Biochemist: A proline sits in a helical stretch of our target, an Actinomycetes cyclase, with alanines and leucines around it. That patch is the site for a 65-residue minibinder.

The target sequence is: MTTLITRHRVRDYEQWHNAFAGHQDNRRAHGATGHRIYRDGNDITVLTHFPDRRSVDEFLADPALANVVAVAGFVDPPVTVICDDADSQTY

The starting binder is: SKMTREEVKAELRALFEEFGRKNGLSPEIAEGLFKWFYSTLLSPGYTNEEMEEFIEKFYEINLKN

This is the structural model for those sequences.
């Protein structure tokens, strides 16, 4: 499983979250199975889970993704990292 | 005729500059989007022709009114 990690600074969390939530069909169309959102005020980190690296590459190359950036209220350019699962545990 | 990689890169940059203007994004955000998509397309090894197709699709989806 491949995780797309995206970091954004935004003007307003709810504005960003509405844009993010509105993009869910596109994430699912590229095989995303879920996400997890972390925030420190308006500094937001999202982990989105994909089946493989090809799926992430195709998602990121979808021109429809630009609509999220158009409406989300980003203050800075977003940053992304693509990584594979290694380990997880719940304590 | 074939475009060079630098000509395709310049066309992609201009695409995102226009996108930014249309949507009221700062030049810094538009440049960041350009860099993000260019890097994303290079990672799976897009050819110049595939990048030209991306530019056409992007224009149709996000810029054509």

How do the two fit together?

Structural biologist: Every structure and binding outcome here is a computer prediction, not a measurement. The proline is the target's P63, and the binder's third helix surrounds it with F54, F58, I61 and N62. The binder's second helix lays W36 and F37 against a neighboring hydrophobic surface that includes target L65, while its first helix reaches target A66 and A70.

Biochemist: The first trial is N62->F, in the binder's third helix. What happens?

Structural biologist: It is predicted to diminish binding. The asparagine hydrogen bonds to the backbone of target P63, and with phenylalanine the binder has no reliable placement. A phenyl ring cannot supply that bond, which may be the problem. The starting design stays as the baseline, our best so far.

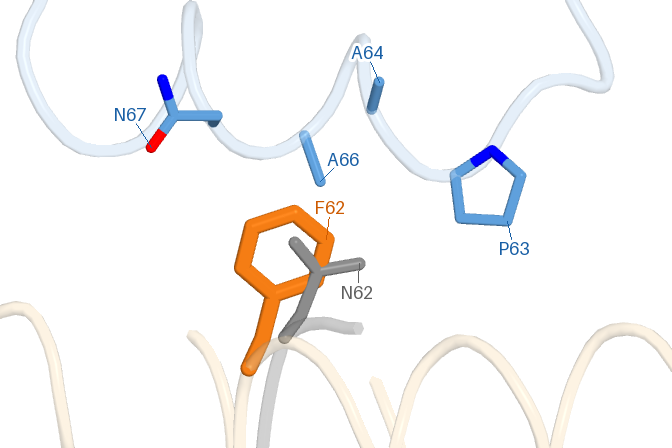
N62->F beside target P63, A64, A66 and N67, with the old side chain gray, the new one orange and target residues blue. Here and below, any dashes link polar atoms that lie close in one sampled model; only those that persist from model to model count as bonds in the text.

Biochemist: What about N23->E, in the first helix?

Structural biologist: Predicted binding diminishes. Binder N23 rests against target A70, whereas the glutamate variant's position is uncertain. An alanine's methyl group offers nothing to balance a negative charge, so the pairing is plausibly a poor one.

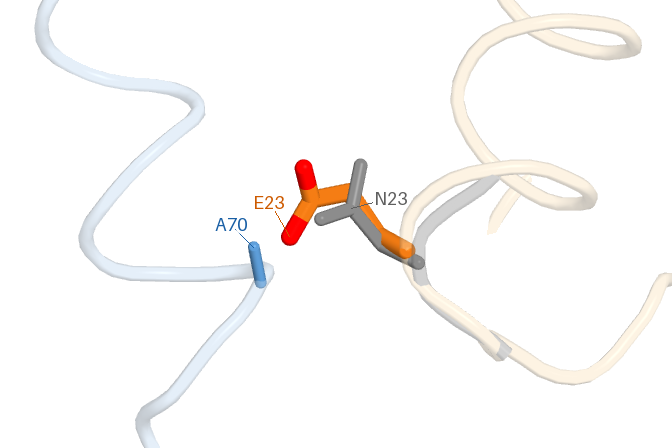
N23->E near target A70, with the variant overlaid on the baseline's pose.

Biochemist: And F54->S, in the third helix?

Structural biologist: That mutation is also expected to diminish binding. The phenylalanine covers target A61 and P63, and with serine no convincing complex emerges. A small polar side chain probably leaves those nonpolar surfaces uncovered.

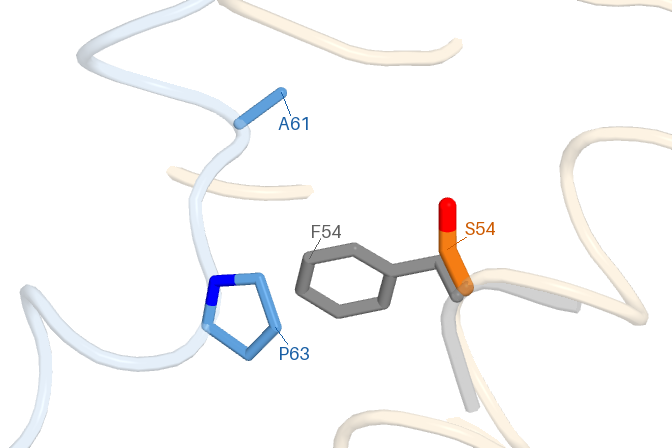
F54->S near target A61 and P63, superimposed on the baseline's pose.

Biochemist: How does N23->I fare?

Structural biologist: The prediction is diminished binding. Isoleucine might seem a natural partner for target A70, which the asparagine touches, but the variant cannot be placed with confidence. Since both a charged and a greasy replacement lose, the position may prefer a compact, neutral, polar group.

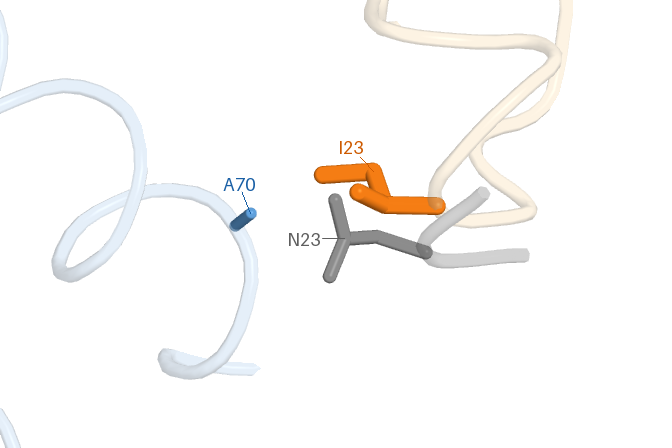
N23->I beside target A70.

Biochemist: What does K57->M do in the third helix?

Structural biologist: It diminishes modelled binding. The lysine only grazes target P63, yet the methionine variant has no dependable pose. So faint a contact does not explain the result.

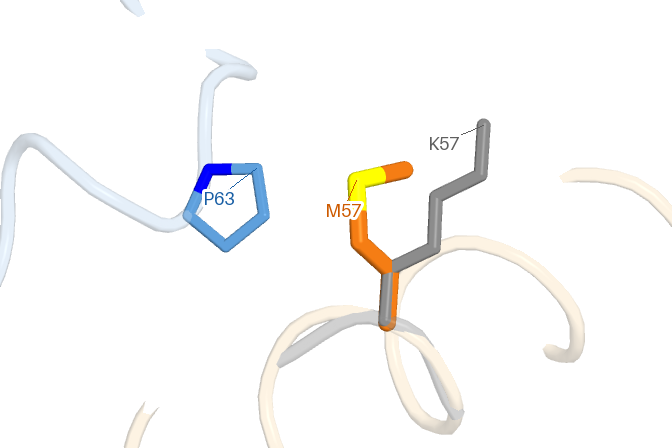
K57->M near target P63, with the variant set onto the baseline's pose.

Biochemist: Back in the first helix, what comes of F19->H?

Structural biologist: Binding is predicted to diminish. Binder F19 lies across target A66 and A70, and with histidine the docking becomes uncertain. Those two methyl groups likely suit a phenyl ring better than a smaller, more polar imidazole.

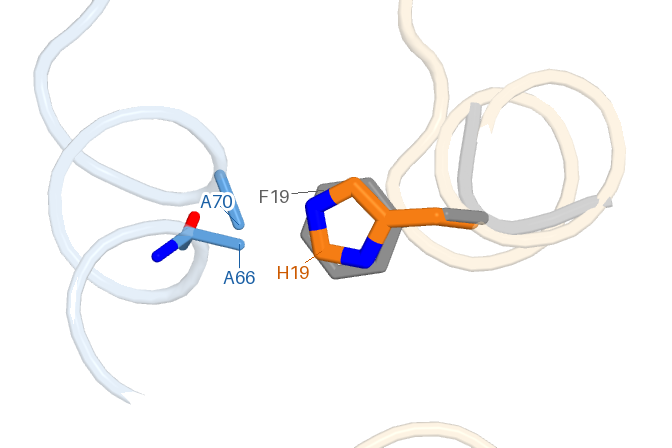
F19->H near target A66 and A70, overlaid on the baseline's pose.

Biochemist: And F58->M, in the third helix?

Structural biologist: This is computed to diminish binding, so the starting design remains the baseline. The ring bridges target P63 and A66, while the methionine variant finds no clear placement. Methionine is hydrophobic too, which suggests that a broad, rigid face matters here.

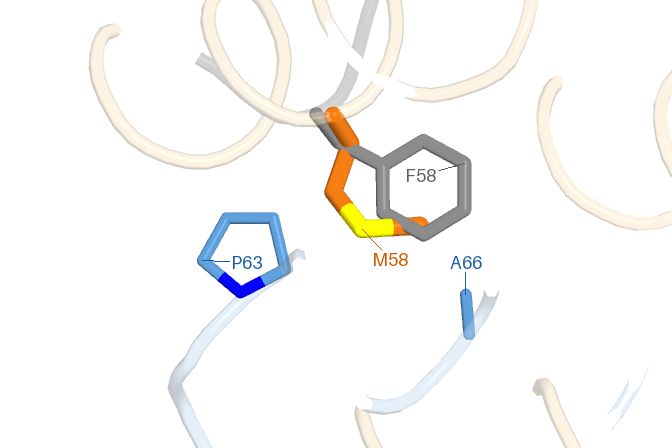
F58->M beside target P63 and A66.

Biochemist: What happens with F54->Y?

Structural biologist: It is predicted to boost binding. Tyrosine keeps the ring against target A61 and P63 and adds a hydrogen bond to the backbone of A61. Elsewhere, binder W36 gains contact with target V69, and binder F37 with target A66. The hydroxyl seems to add a polar attachment without sacrificing aromatic packing. This variant becomes the baseline.

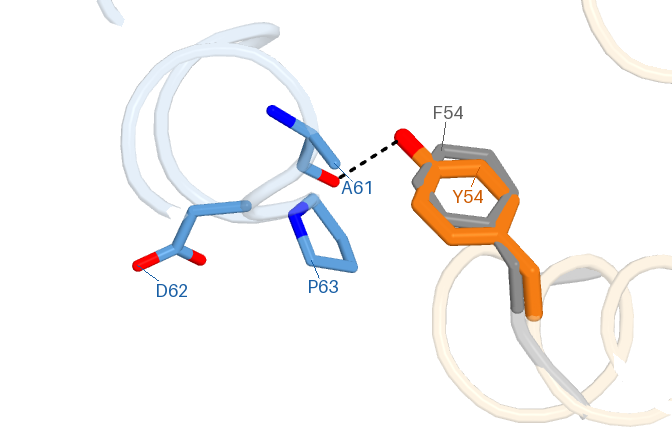
F54->Y beside target A61, D62 and P63.

Biochemist: On that baseline, what does N62->H do?

Structural biologist: It gives a large boost in predicted binding. Histidine preserves the asparagine's hydrogen bond to the backbone of target P63 and also settles against target A66 and N67. It may succeed by being both a ring and a hydrogen bond donor, whereas phenylalanine, tried on the starting design, offers only the ring.

Other contacts shift too. Binder Y46 now meets target A61, binder W36 loses target V69, and binder Y54 loses its hydrogen bond to target A61, so that bond is apparently dispensable here. The new baseline carries both F54->Y and N62->H.

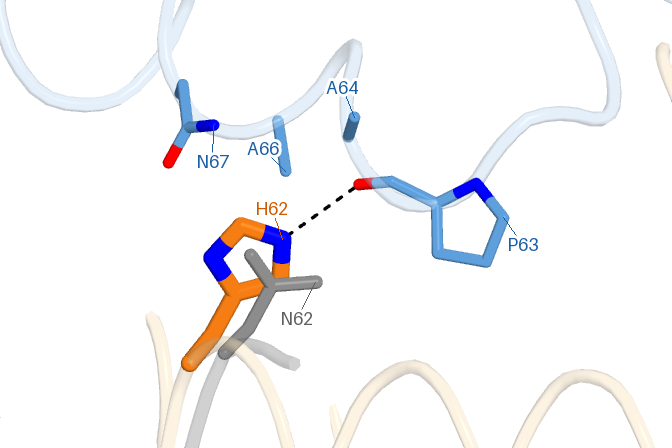
N62->H beside target P63, A64, A66 and N67.

Biochemist: How does K57->R compare with that?

Structural biologist: Modelled binding diminishes sharply. Arginine keeps the positive charge and leans on target P63, which the lysine hardly reaches. The contacts do not account for the loss, but they show that touching more of the target need not help. The baseline keeps lysine.

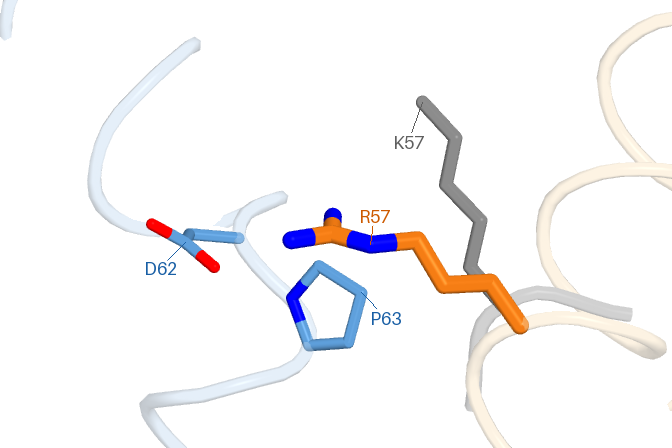
K57->R beside target D62 and P63.

Biochemist: What about W36->F, in the second helix?

Structural biologist: That is predicted to diminish binding greatly. Tryptophan spans target L60, L65, P78 and T80, and hydrogen bonds to T80. Phenylalanine reaches only L60 and T80 and makes no such bond. Binder F37 also loses target A66, and binder P44 loses target D57. The smaller ring appears unable to fill the space between the target's helix and strand.

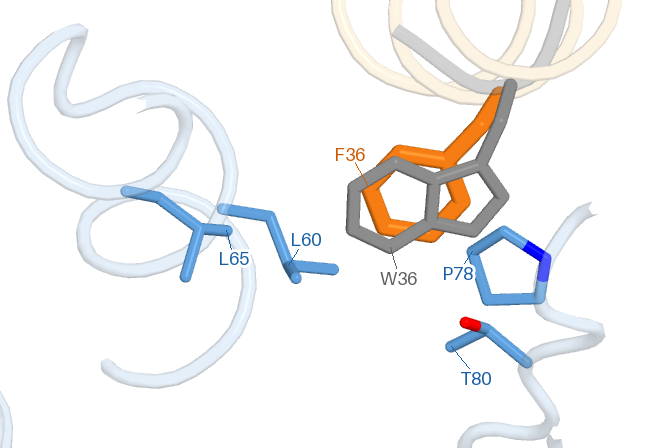
W36->F among target L60, L65, P78 and T80.

Biochemist: And Y46->F, in the loop after the second helix?

Structural biologist: Expected binding is much diminished. Either ring sits against target A61, and the variant even gains a hydrogen bond from binder H62 to target N67. The tyrosine's hydroxyl seems to matter, though the contacts do not reveal why.

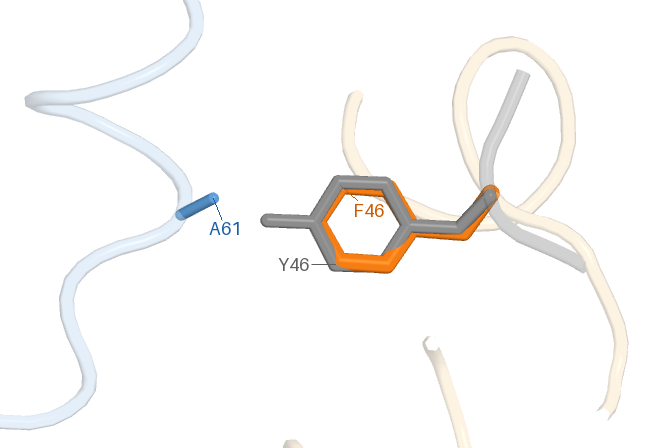
Y46->F beside target A61.

Biochemist: What is the outcome of F58->A?

Structural biologist: It strongly diminishes predicted binding. The ring that lies over target P63 and A66 shrinks to a methyl group, and the binder's placement becomes unreliable. Together with the methionine trial, this points to a need for a large, flat side chain.

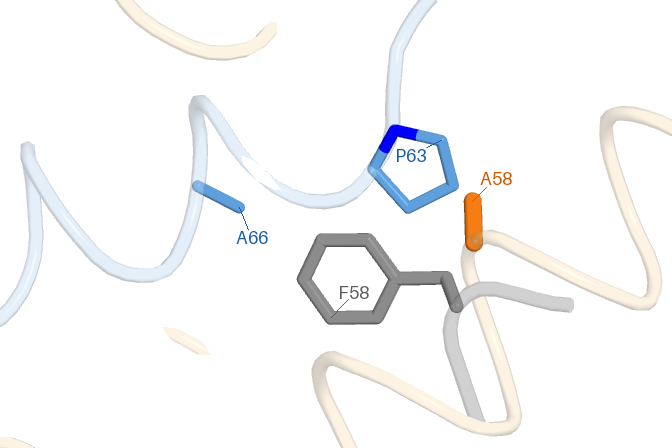
F58->A beside target P63 and A66.

Biochemist: How about Y54->M?

Structural biologist: Binding is computed to diminish steeply. Tyrosine covers target A61 and P63, while methionine yields no trustworthy arrangement. With serine also losing at this position, I infer that this side of the proline favors an aromatic ring as well.

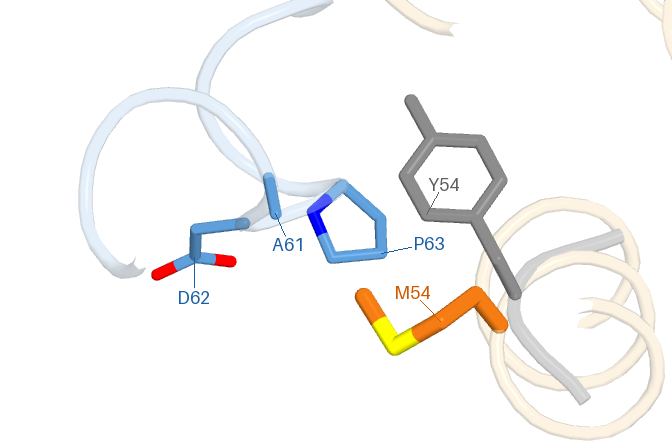
Y54->M beside target A61, D62 and P63.

Biochemist: Returning to the second helix, what does W36->S do?

Structural biologist: It is expected to diminish binding by a wide margin. In place of tryptophan's reach across target L60, L65, P78 and T80, there is no well-defined interface. Serine can form hydrogen bonds, but it is presumably far too small to stand in for an indole.

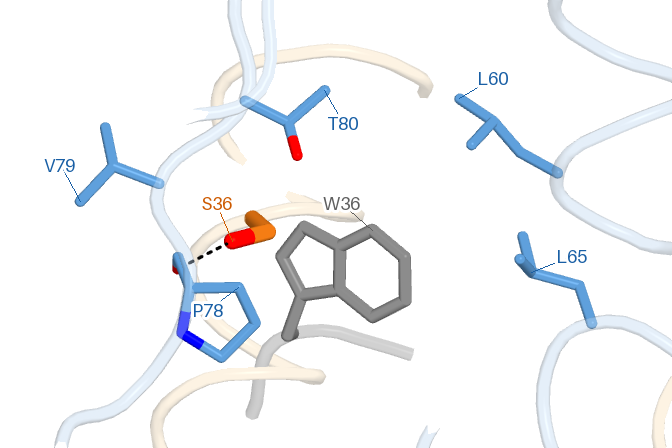
W36->S among target L60, L65, P78, V79 and T80.

Biochemist: And W36->Y?

Structural biologist: Here too, predicted binding diminishes greatly. Tyrosine has both a ring and a donor, yet the pose is too uncertain to show it recovering tryptophan's packing or the bond to target T80. All three replacements suggest that the indole's particular size and shape are what fit.

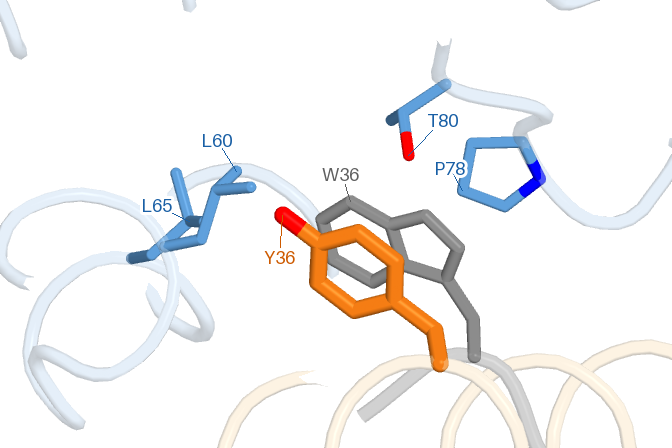
W36->Y among target L60, L65, P78 and T80.

Biochemist: What happens next door, with F37->H?

Structural biologist: The mutation is predicted to diminish binding severely. In the baseline, the phenylalanine nestles against target L65, A66 and V69, but histidine holds no consistent contact. Binder W36 loses target P78 and binder Y46 loses target A61, although binder I29 picks up target P77 and binder K57 picks up target P63. A polar ring is probably ill suited to such a hydrophobic patch. The baseline is unchanged.

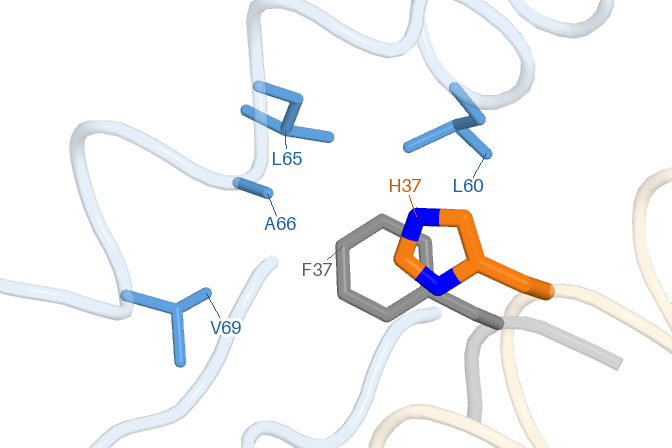
F37->H near target L60, L65, A66 and V69.

Biochemist: Which design comes out best overall?

Structural biologist: The one carrying F54->Y and N62->H. Its predicted binding is far better than the starting design's, and its interface is modelled with confidence.

Its sequence is: SKMTREEVKAELRALFEEFGRKNGLSPEIAEGLFKWFYSTLLSPGYTNEEMEEYIEKFYEIHLKN

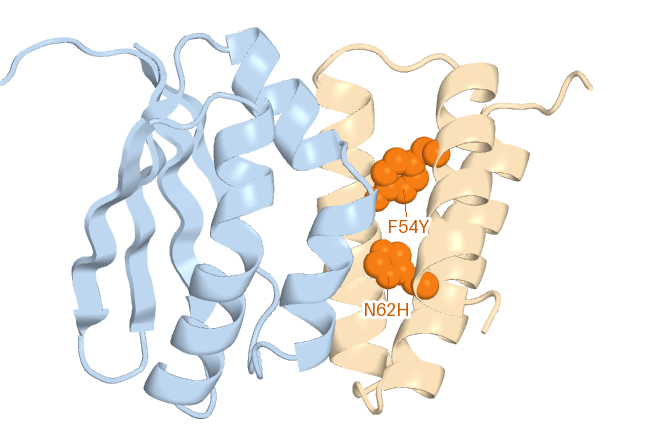
The whole final complex, with the target pale blue, the binder pale orange, and the side chains from F54->Y and N62->H as orange spheres.

Biochemist: So what does this target want from a binder?

Structural biologist: The predictions favor rings around target P63: tyrosine at binder position 54, phenylalanine at 58, and at 62 a histidine that bonds to the proline's backbone while covering target A66 and N67. They favor tryptophan at binder position 36, stretching from target L60 and L65 to P78 and T80. They also favor nonpolar rings at binder positions 19 and 37, over the patch formed by target L65, A66, V69 and A70.

They disfavor shrinking those side chains, trading the rings at 54 and 58 for flexible methionine, or putting histidine at 19 or 37. They also favor leaving binder N23, Y46 and K57 alone, since even conservative mutations at residues with modest contacts can be costly to predicted binding.